The target is the anti-sigma factor antagonist from a Bacillota bacterium.

Target sequence: MKIDVRVIGRVLVVDILGELDLNTAPSFRDVVEEQLDANPDINDILLVMRYVTFIDSSGLGVILGRYKRLRPHGGNVIVAAPSPQARKALELSGLAGIIPICDTEDEAWAKAVGV

Starting binder: PVKKLKPEAEYEGVIISFIFDREKKELEKPKFEGKNEKLAKQLKELFKKFKKELLKHAIAVDDEIPGEDDPEILEVAARIIGFAKVLVVEEELN

Predicted starting complex, target first:
């Protein structure tokens, strides 16, 4: 798994490549938590999942955990351009019912900068 | 406070449900219901065989939401844990 992070305004952009599973989910959590701790003004996380090849319950769990962290402050986790496998997992798990899933990064950005 | 989650999932017409005890860190009372009795029996045997692996995933999911009691979040957590069972089934049967 490769993970790239960038802070743009009040949005943490996270680009995930490869597998997000029991073995890699802790690294995702640690990288994102480090950025949130260092940048308390971050309001939203924009997850680009275009090149996610596999995701399991552990990967879905770490996404849920970031949703839980941002929710008390009115922030959002937004998924952009999920691969077919990632989209299916997000929908079957019910995460798609509480976090926005956008087909494109442009749509996801519109949700992050709105309200 | 919510002490138990009830993960639920469906695999090829069989409803899979079980209990995850958040305090004891245990999986309990699995049920496999559907018209395809052969598949239901296979899913039951797979649950027994991979119970420890499924438990690791359940714990990993619950550890991301420590102390959480919000029904909306807990319902999603339970569905995520149920999804872990479907992934084990797909790996073993396909």
């Amino acid at each position: 798994m490769k993970i790239d992070v960038r802070v743009i305004g009040r949005v943490l952009v996270v680009d995930i490549l490869g597998e997000l599973d029991l073995n890699t989910a802790p690294s995702f959590r640690d990288v994102v938590e480090e950025q949130l701790d260092a940048n308390p003004d971050i309001n939203d996380i924009l997850l680009v999942m275009r090149y996610v090849t596999f995701i399991d319950s552990s990967g879905l769990g770490v996404i849920l955990g970031r949703y839980k962290r941002l929710r008390p402050h009115g922030g959002n986790v937004i998924v952009a351009a999920p691969s077919p496998q990632a989209r299916k997992a997000l929908e079957l798990s019910g995460l798609a019912g509480i976090i926005p899933i956008c087909d494109t990064e442009d749509e996801a950005w519109a949700k992050a900068v709105g309200v | 406070p919510v002490k138990k989650l009830k993960p639920e999932a469906e695999y090829e017409g069989v409803i899979i449900s079980f209990i995850f005890d958040r305090e004891k860190k245990e999986l309990e009372k699995p049920k496999f219901e559907g018209k395809n009795e052969k598949l239901a029996k296979q899913l039951k045997e797979l649950f027994k065989k991979f119970k420890k692996e499924l438990l690791k995933h359940a714990i990993a999911v619950d550890d991301e939401i420590p102390g959480e009691d919000d029904p909306e979040i807990l319902e999603v957590a339970a569905r995520i844990i149920g999804f872990a069972k479907v992934l084990v089934v797909e790996e073993e049967l396909n």

All structures and changes in binding described here are computed, not measured.

Are the binder mutations alanine 78 to glycine and arginine 79 to glycine predicted to improve binding? Yes. Both lie in the second helix, where position 78 has no steady target contact. Arg79 hydrogen-bonded to the backbone of target Leu92 and packed against Ser93, which glycine only grazes. Binder Phe83 now reaches Ser93, while Ile73 and Ile80 lose target Lys68 and Leu95, respectively. Removing bulk may let the helix settle differently, though neither mutation is tested alone. This candidate becomes the parent, the design on which further mutations are made.

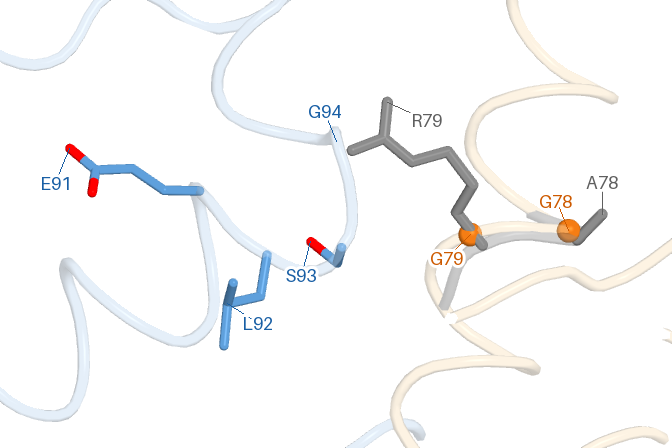
Arginine 79 to glycine and alanine 78 to glycine near target Leu92 and Ser93, with old side chains gray, new ones orange and target residues blue. Here and below, any dashes link polar atoms that lie close in one sampled model; only those that persist from model to model count as bonds in the text.

Do phenylalanine 50 to tyrosine and glycine 82 to alanine leave predicted binding unchanged? No, it goes down, and the parent stays. These positions, in the binder's first and second helices, make no steady target contact before or after. The contacts offer no explanation, though the added bulk might disturb the binder's own packing.

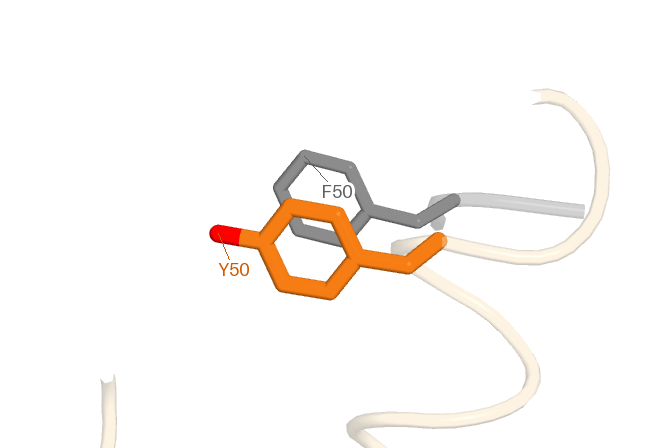
Phenylalanine 50 to tyrosine, with no target residue close enough to draw.

Suppose someone claims that valine 61 to threonine, glutamate 72 to proline and alanine 77 to leucine make a better binder. Should we agree? No, predicted binding is far worse, with no reliable placement on the target. In the parent, first-helix Val61 rests against target Ser57. On the second helix, Glu72 pairs with target Arg71 and packs against Ile98, while Ala77 grazes Leu64. Added polarity, a helix-straining proline or crowding could each be responsible.

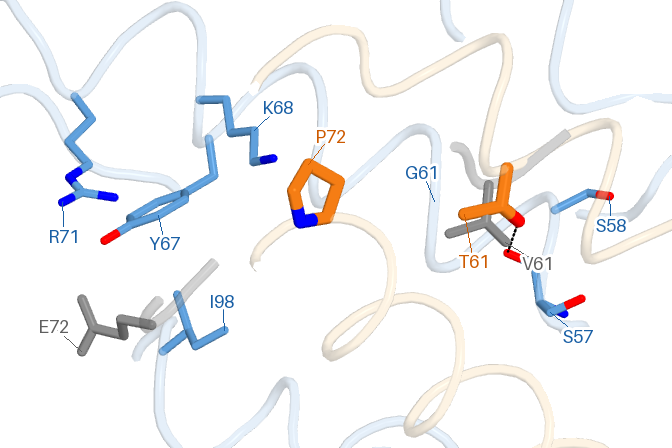
Valine 61 to threonine and glutamate 72 to proline, with target Ser57, Gly61, Arg71 and Ile98.

Do glutamate 68 to lysine and alanine 77 to isoleucine raise, lower or preserve predicted binding? They lower it sharply. Binder Glu68, in the loop between the helices, formed a salt bridge with target Lys68. Its replacement barely reaches that residue and carries the same positive charge, a plausible cost. Ile77 only brushes target Leu64, as alanine did, and binder Ile73 loses its packing there.

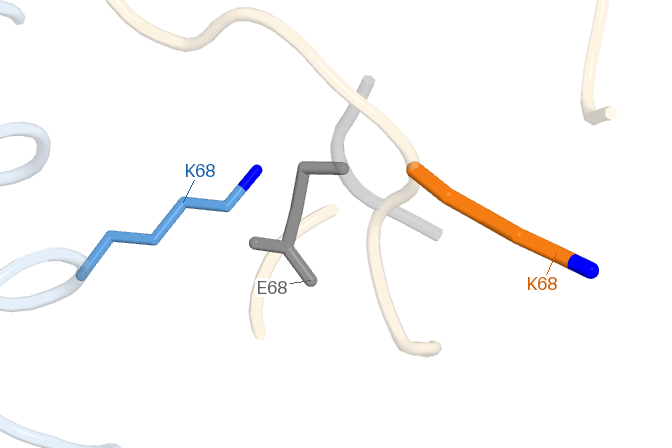
Glutamate 68 to lysine, beside target Lys68.

Is it true that aspartate 70 to glutamate, glycine 79 to tyrosine and phenylalanine 83 to asparagine would leave binding unaffected? No, it is predicted to drop. The longer loop acid at 70 loses the salt bridge to target Arg71. Phe83 covered target Leu60, Ala89, Leu92 and Ser93, a largely nonpolar patch, and polar asparagine keeps only Leu92. Tyr79 packs against Ser93, and contact with target Asp56 passes from binder Leu87 to His57, apparently without making up the losses.

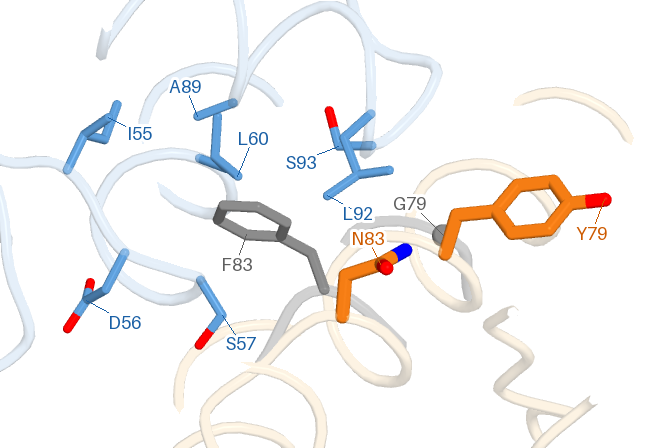
Phenylalanine 83 to asparagine and glycine 79 to tyrosine, with target Leu60, Ala89, Leu92 and Ser93.

Does glycine 79 to tyrosine, paired with phenylalanine 83 to isoleucine, improve predicted binding? No, it makes it far worse. Tyr79 again meets target Ser93, and binder Ile80 regains Leu95. Ile83 holds Leu92 and Ser93 but loses Leu60 and Ala89, suggesting that a nonpolar side chain also needs reach here. The contacts do not explain why this candidate falls further than the asparagine one.

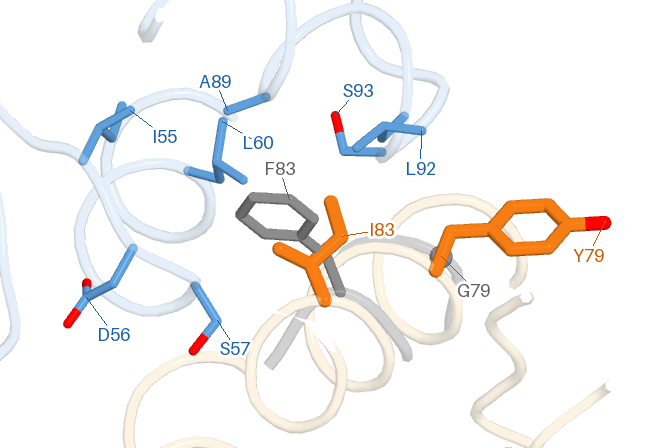
Phenylalanine 83 to isoleucine and glycine 79 to tyrosine, with target Leu60, Ala89, Leu92 and Ser93.

Do phenylalanine 20 to tyrosine, glutamate 45 to lysine and glutamate 75 to lysine leave binding unchanged? Yes, the prediction is about the same, and the parent is kept. Position 20 lies in a strand and the others in the two helices. None steadily touches the target in either form, which may be why even two charge reversals are tolerated.

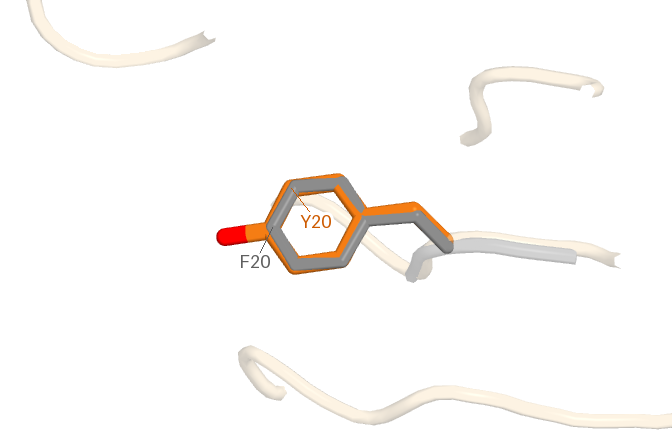
Phenylalanine 20 to tyrosine, with no target residue within drawing range.

Would you agree that lysine 29 to asparagine and aspartate 69 to glutamate give a better binder? The prediction disagrees: it is about equal, so neither is adopted here. Both loop positions lack steady target contacts before and after. The backbone of binder Pro66 gains a hydrogen bond to target Lys68, without evident benefit.

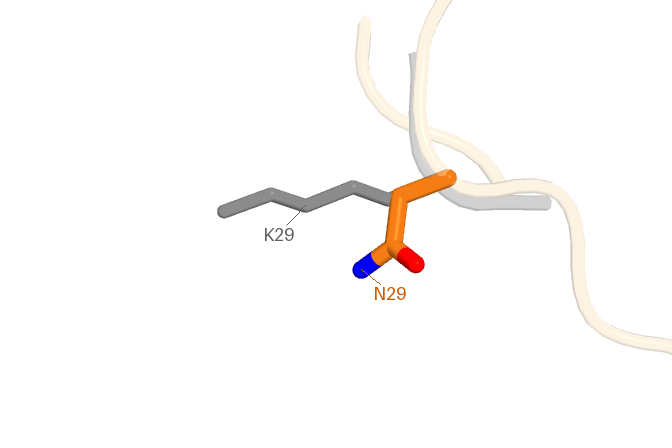
Lysine 29 to asparagine, with no target residue near enough to show.

Is binding expected to rise, fall or hold with histidine 57 to leucine and valine 61 to serine? It falls a long way. Both are on the first helix. Leucine, like histidine, only skims target Leu22, Asp56, Ser57 and Ser58. Val61 packed against target Ser57, whereas serine just brushes Ser57 and Gly61. Losing that snug nonpolar fit is a plausible cause, though the leucine may contribute.

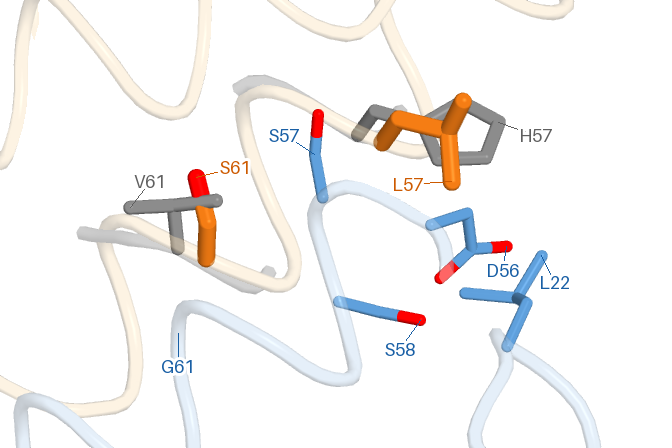
Histidine 57 to leucine and valine 61 to serine, with target Leu22, Asp56, Ser57, Ser58 and Gly61.

Is it true that phenylalanine 32 to glutamate and glutamate 68 to aspartate would have no effect on binding? No, the predicted drop is large, and no dependable complex emerges. Phe32 sits in a strand with no steady target contact, so a charge there might upset the binder's fold. Aspartate at 68 stays negative but may be too short to bridge to target Lys68.

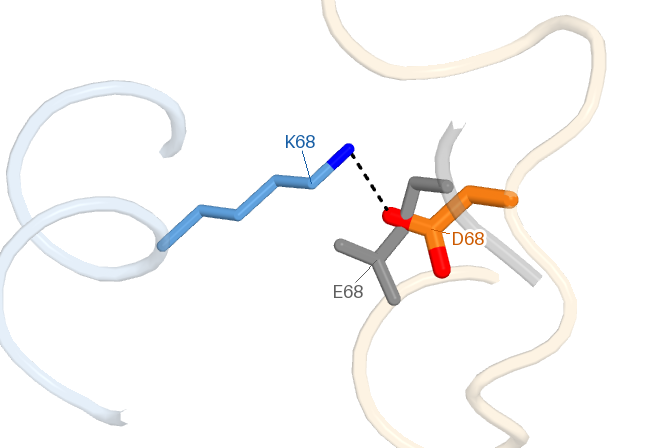
Glutamate 68 to aspartate, beside target Lys68.

Do glutamate 72 to valine and glycine 79 to leucine improve predicted binding? No, it is much worse, and the binder's position becomes uncertain. Valine cannot reproduce Glu72's salt bridge with target Arg71, and leucine returns bulk to a spot where glycine barely met target Ser93. Either could matter, but there are no trustworthy new contacts to inspect.

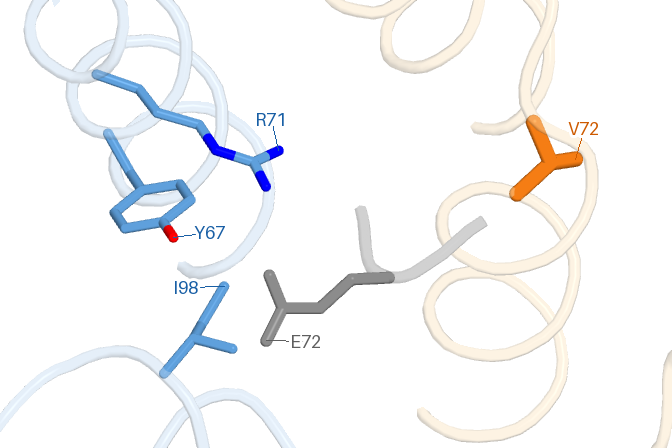
Glutamate 72 to valine, overlaid on the parent's pose, with target Tyr67, Arg71 and Ile98.

Does predicted binding stay unchanged with valine 61 to glutamine, glutamate 68 to tyrosine and glutamate 72 to aspartate? No, it goes down steeply, again without a reliable bound arrangement. Glutamine puts a long polar group where valine fitted against target Ser57. Tyrosine removes the charge that paired with target Lys68, and aspartate shortens the acid facing Arg71. Their effects cannot be separated here.

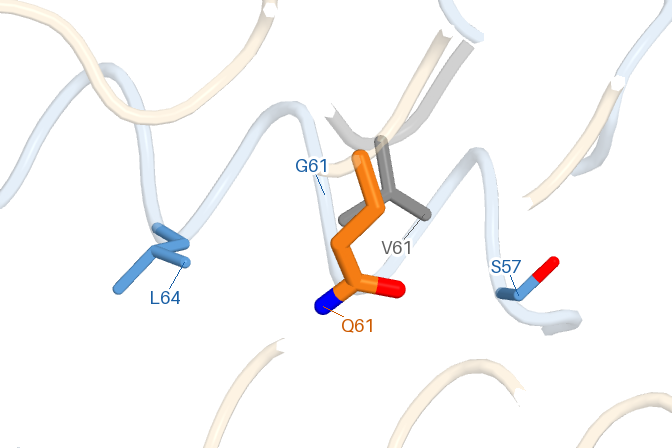
Valine 61 to glutamine, overlaid on the parent's pose, with target Ser57, Gly61 and Leu64.

Should we accept the claim that lysine 4 to tyrosine, aspartate 69 to glutamate and lysine 85 to leucine make a better binder? Yes, it is predicted to bind better, and it becomes the new parent. Neither the loop positions 4 and 69 nor second-helix position 85 steadily contacts the target, before or after. Binder Leu87, however, gains packing against target Phe54, so the benefit may be indirect. Glu69 already appeared in a neutral candidate, which hints at the other two mutations without isolating either.

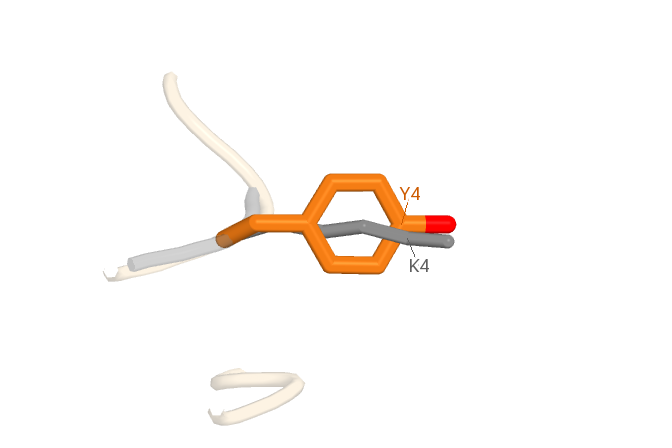
Lysine 4 to tyrosine, with no target residue close enough to appear.

Do glutamate 72 to aspartate and glutamate 90 to threonine raise, lower or preserve predicted binding? They roughly preserve it, and the parent stands. Asp72 barely reaches target Arg71, giving up the salt bridge and the packing against Ile98. Thr90, further along the second helix, loses the bridge to target Lys88, and binder Leu87 leaves Phe54. These contacts seem dispensable, perhaps because exposed charges are nearly as well satisfied by water.

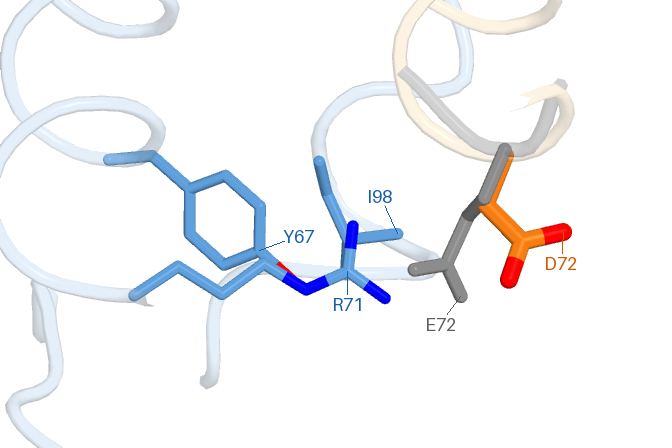
Glutamate 72 to aspartate, with target Tyr67, Arg71 and Ile98.

Is it true that phenylalanine 83 to methionine and alanine 84 to tyrosine would leave binding as it is? No, it is predicted to drop. Flexible methionine keeps the ring's partners and adds target Asp56 and Ser57, while neighboring Tyr84 only grazes Ser57, as alanine did. Binder Glu68 gains packing against target Lys68, but Leu87 loses Phe54 and Asp56. Touching more residues need not mean a better fit.

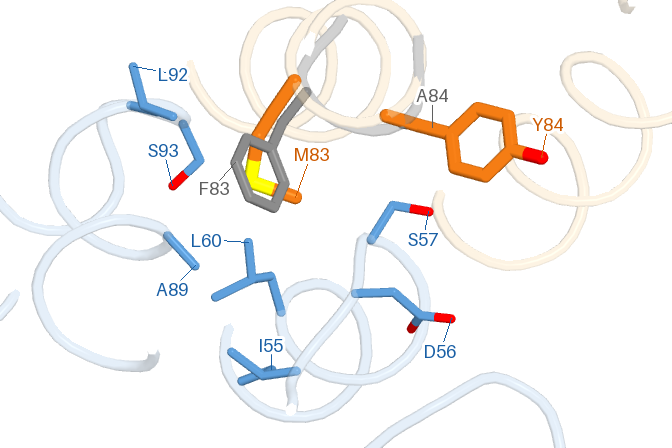
Phenylalanine 83 to methionine and alanine 84 to tyrosine, with target Asp56, Ser57, Leu60 and Leu92.

Are glutamate 64 to alanine, glutamate 68 to aspartate and alanine 77 to methionine expected to improve binding? No, they make it worse. First-helix Ala64 still packs against target Gly61 and Val62 but loses glutamate's salt bridges to Arg29 and Arg66. Asp68 loses target Lys68, and Met77 merely brushes Leu64. Binder Ile65 gains target Gly61, yet the lost charge pairs probably outweigh it.

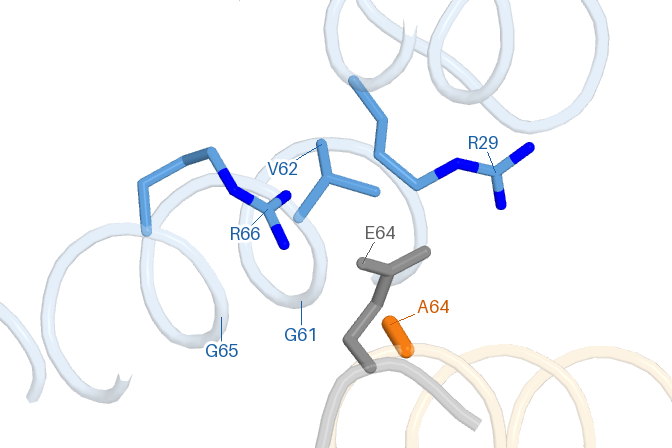
Glutamate 64 to alanine, with target Arg29, Gly61, Val62 and Arg66.

The best design overall carries Tyr4, Glu69, Gly78, Gly79 and Leu85. It is predicted to bind far better than the start, with a confidently modelled interface.

Final binder: PVKYLKPEAEYEGVIISFIFDREKKELEKPKFEGKNEKLAKQLKELFKKFKKELLKHAIAVDDEIPGEEDPEILEVAGGIIGFALVLVVEEELN

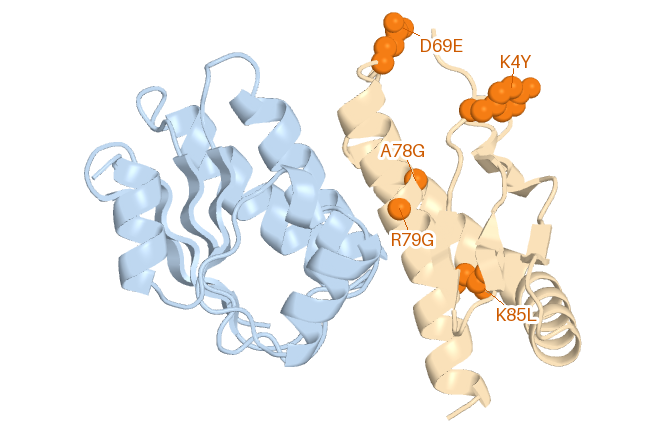
The whole final complex, with the target pale blue, the binder pale orange and side chains that differ from the start as orange spheres.

What, then, does this target want? The predictions favor a nonpolar helical face, with binder Ile73, Val76 and Ile80 around target Leu64, the Phe83 ring over Leu60, Ala89, Leu92 and Ser93, and Leu87 against Phe54 and Asp56. On the first helix, they favor compact, nonpolar Val61 against target Ser57 and Gly61, with His57 hydrogen-bonding to target Asp56.

They also favor acids of suitable length: binder Glu64 for target Arg29 and Arg66, Glu68 for Lys68, and Asp70 for Arg71. The salt bridges from binder positions 72 and 90 appear less important. The patterns to avoid are polar replacements at 61, bulk at 77 or 79, shortening or removing the acid at 68, and losing the ring at 83. Each accompanies weaker predicted binding, though always alongside other mutations, so these preferences remain inferences.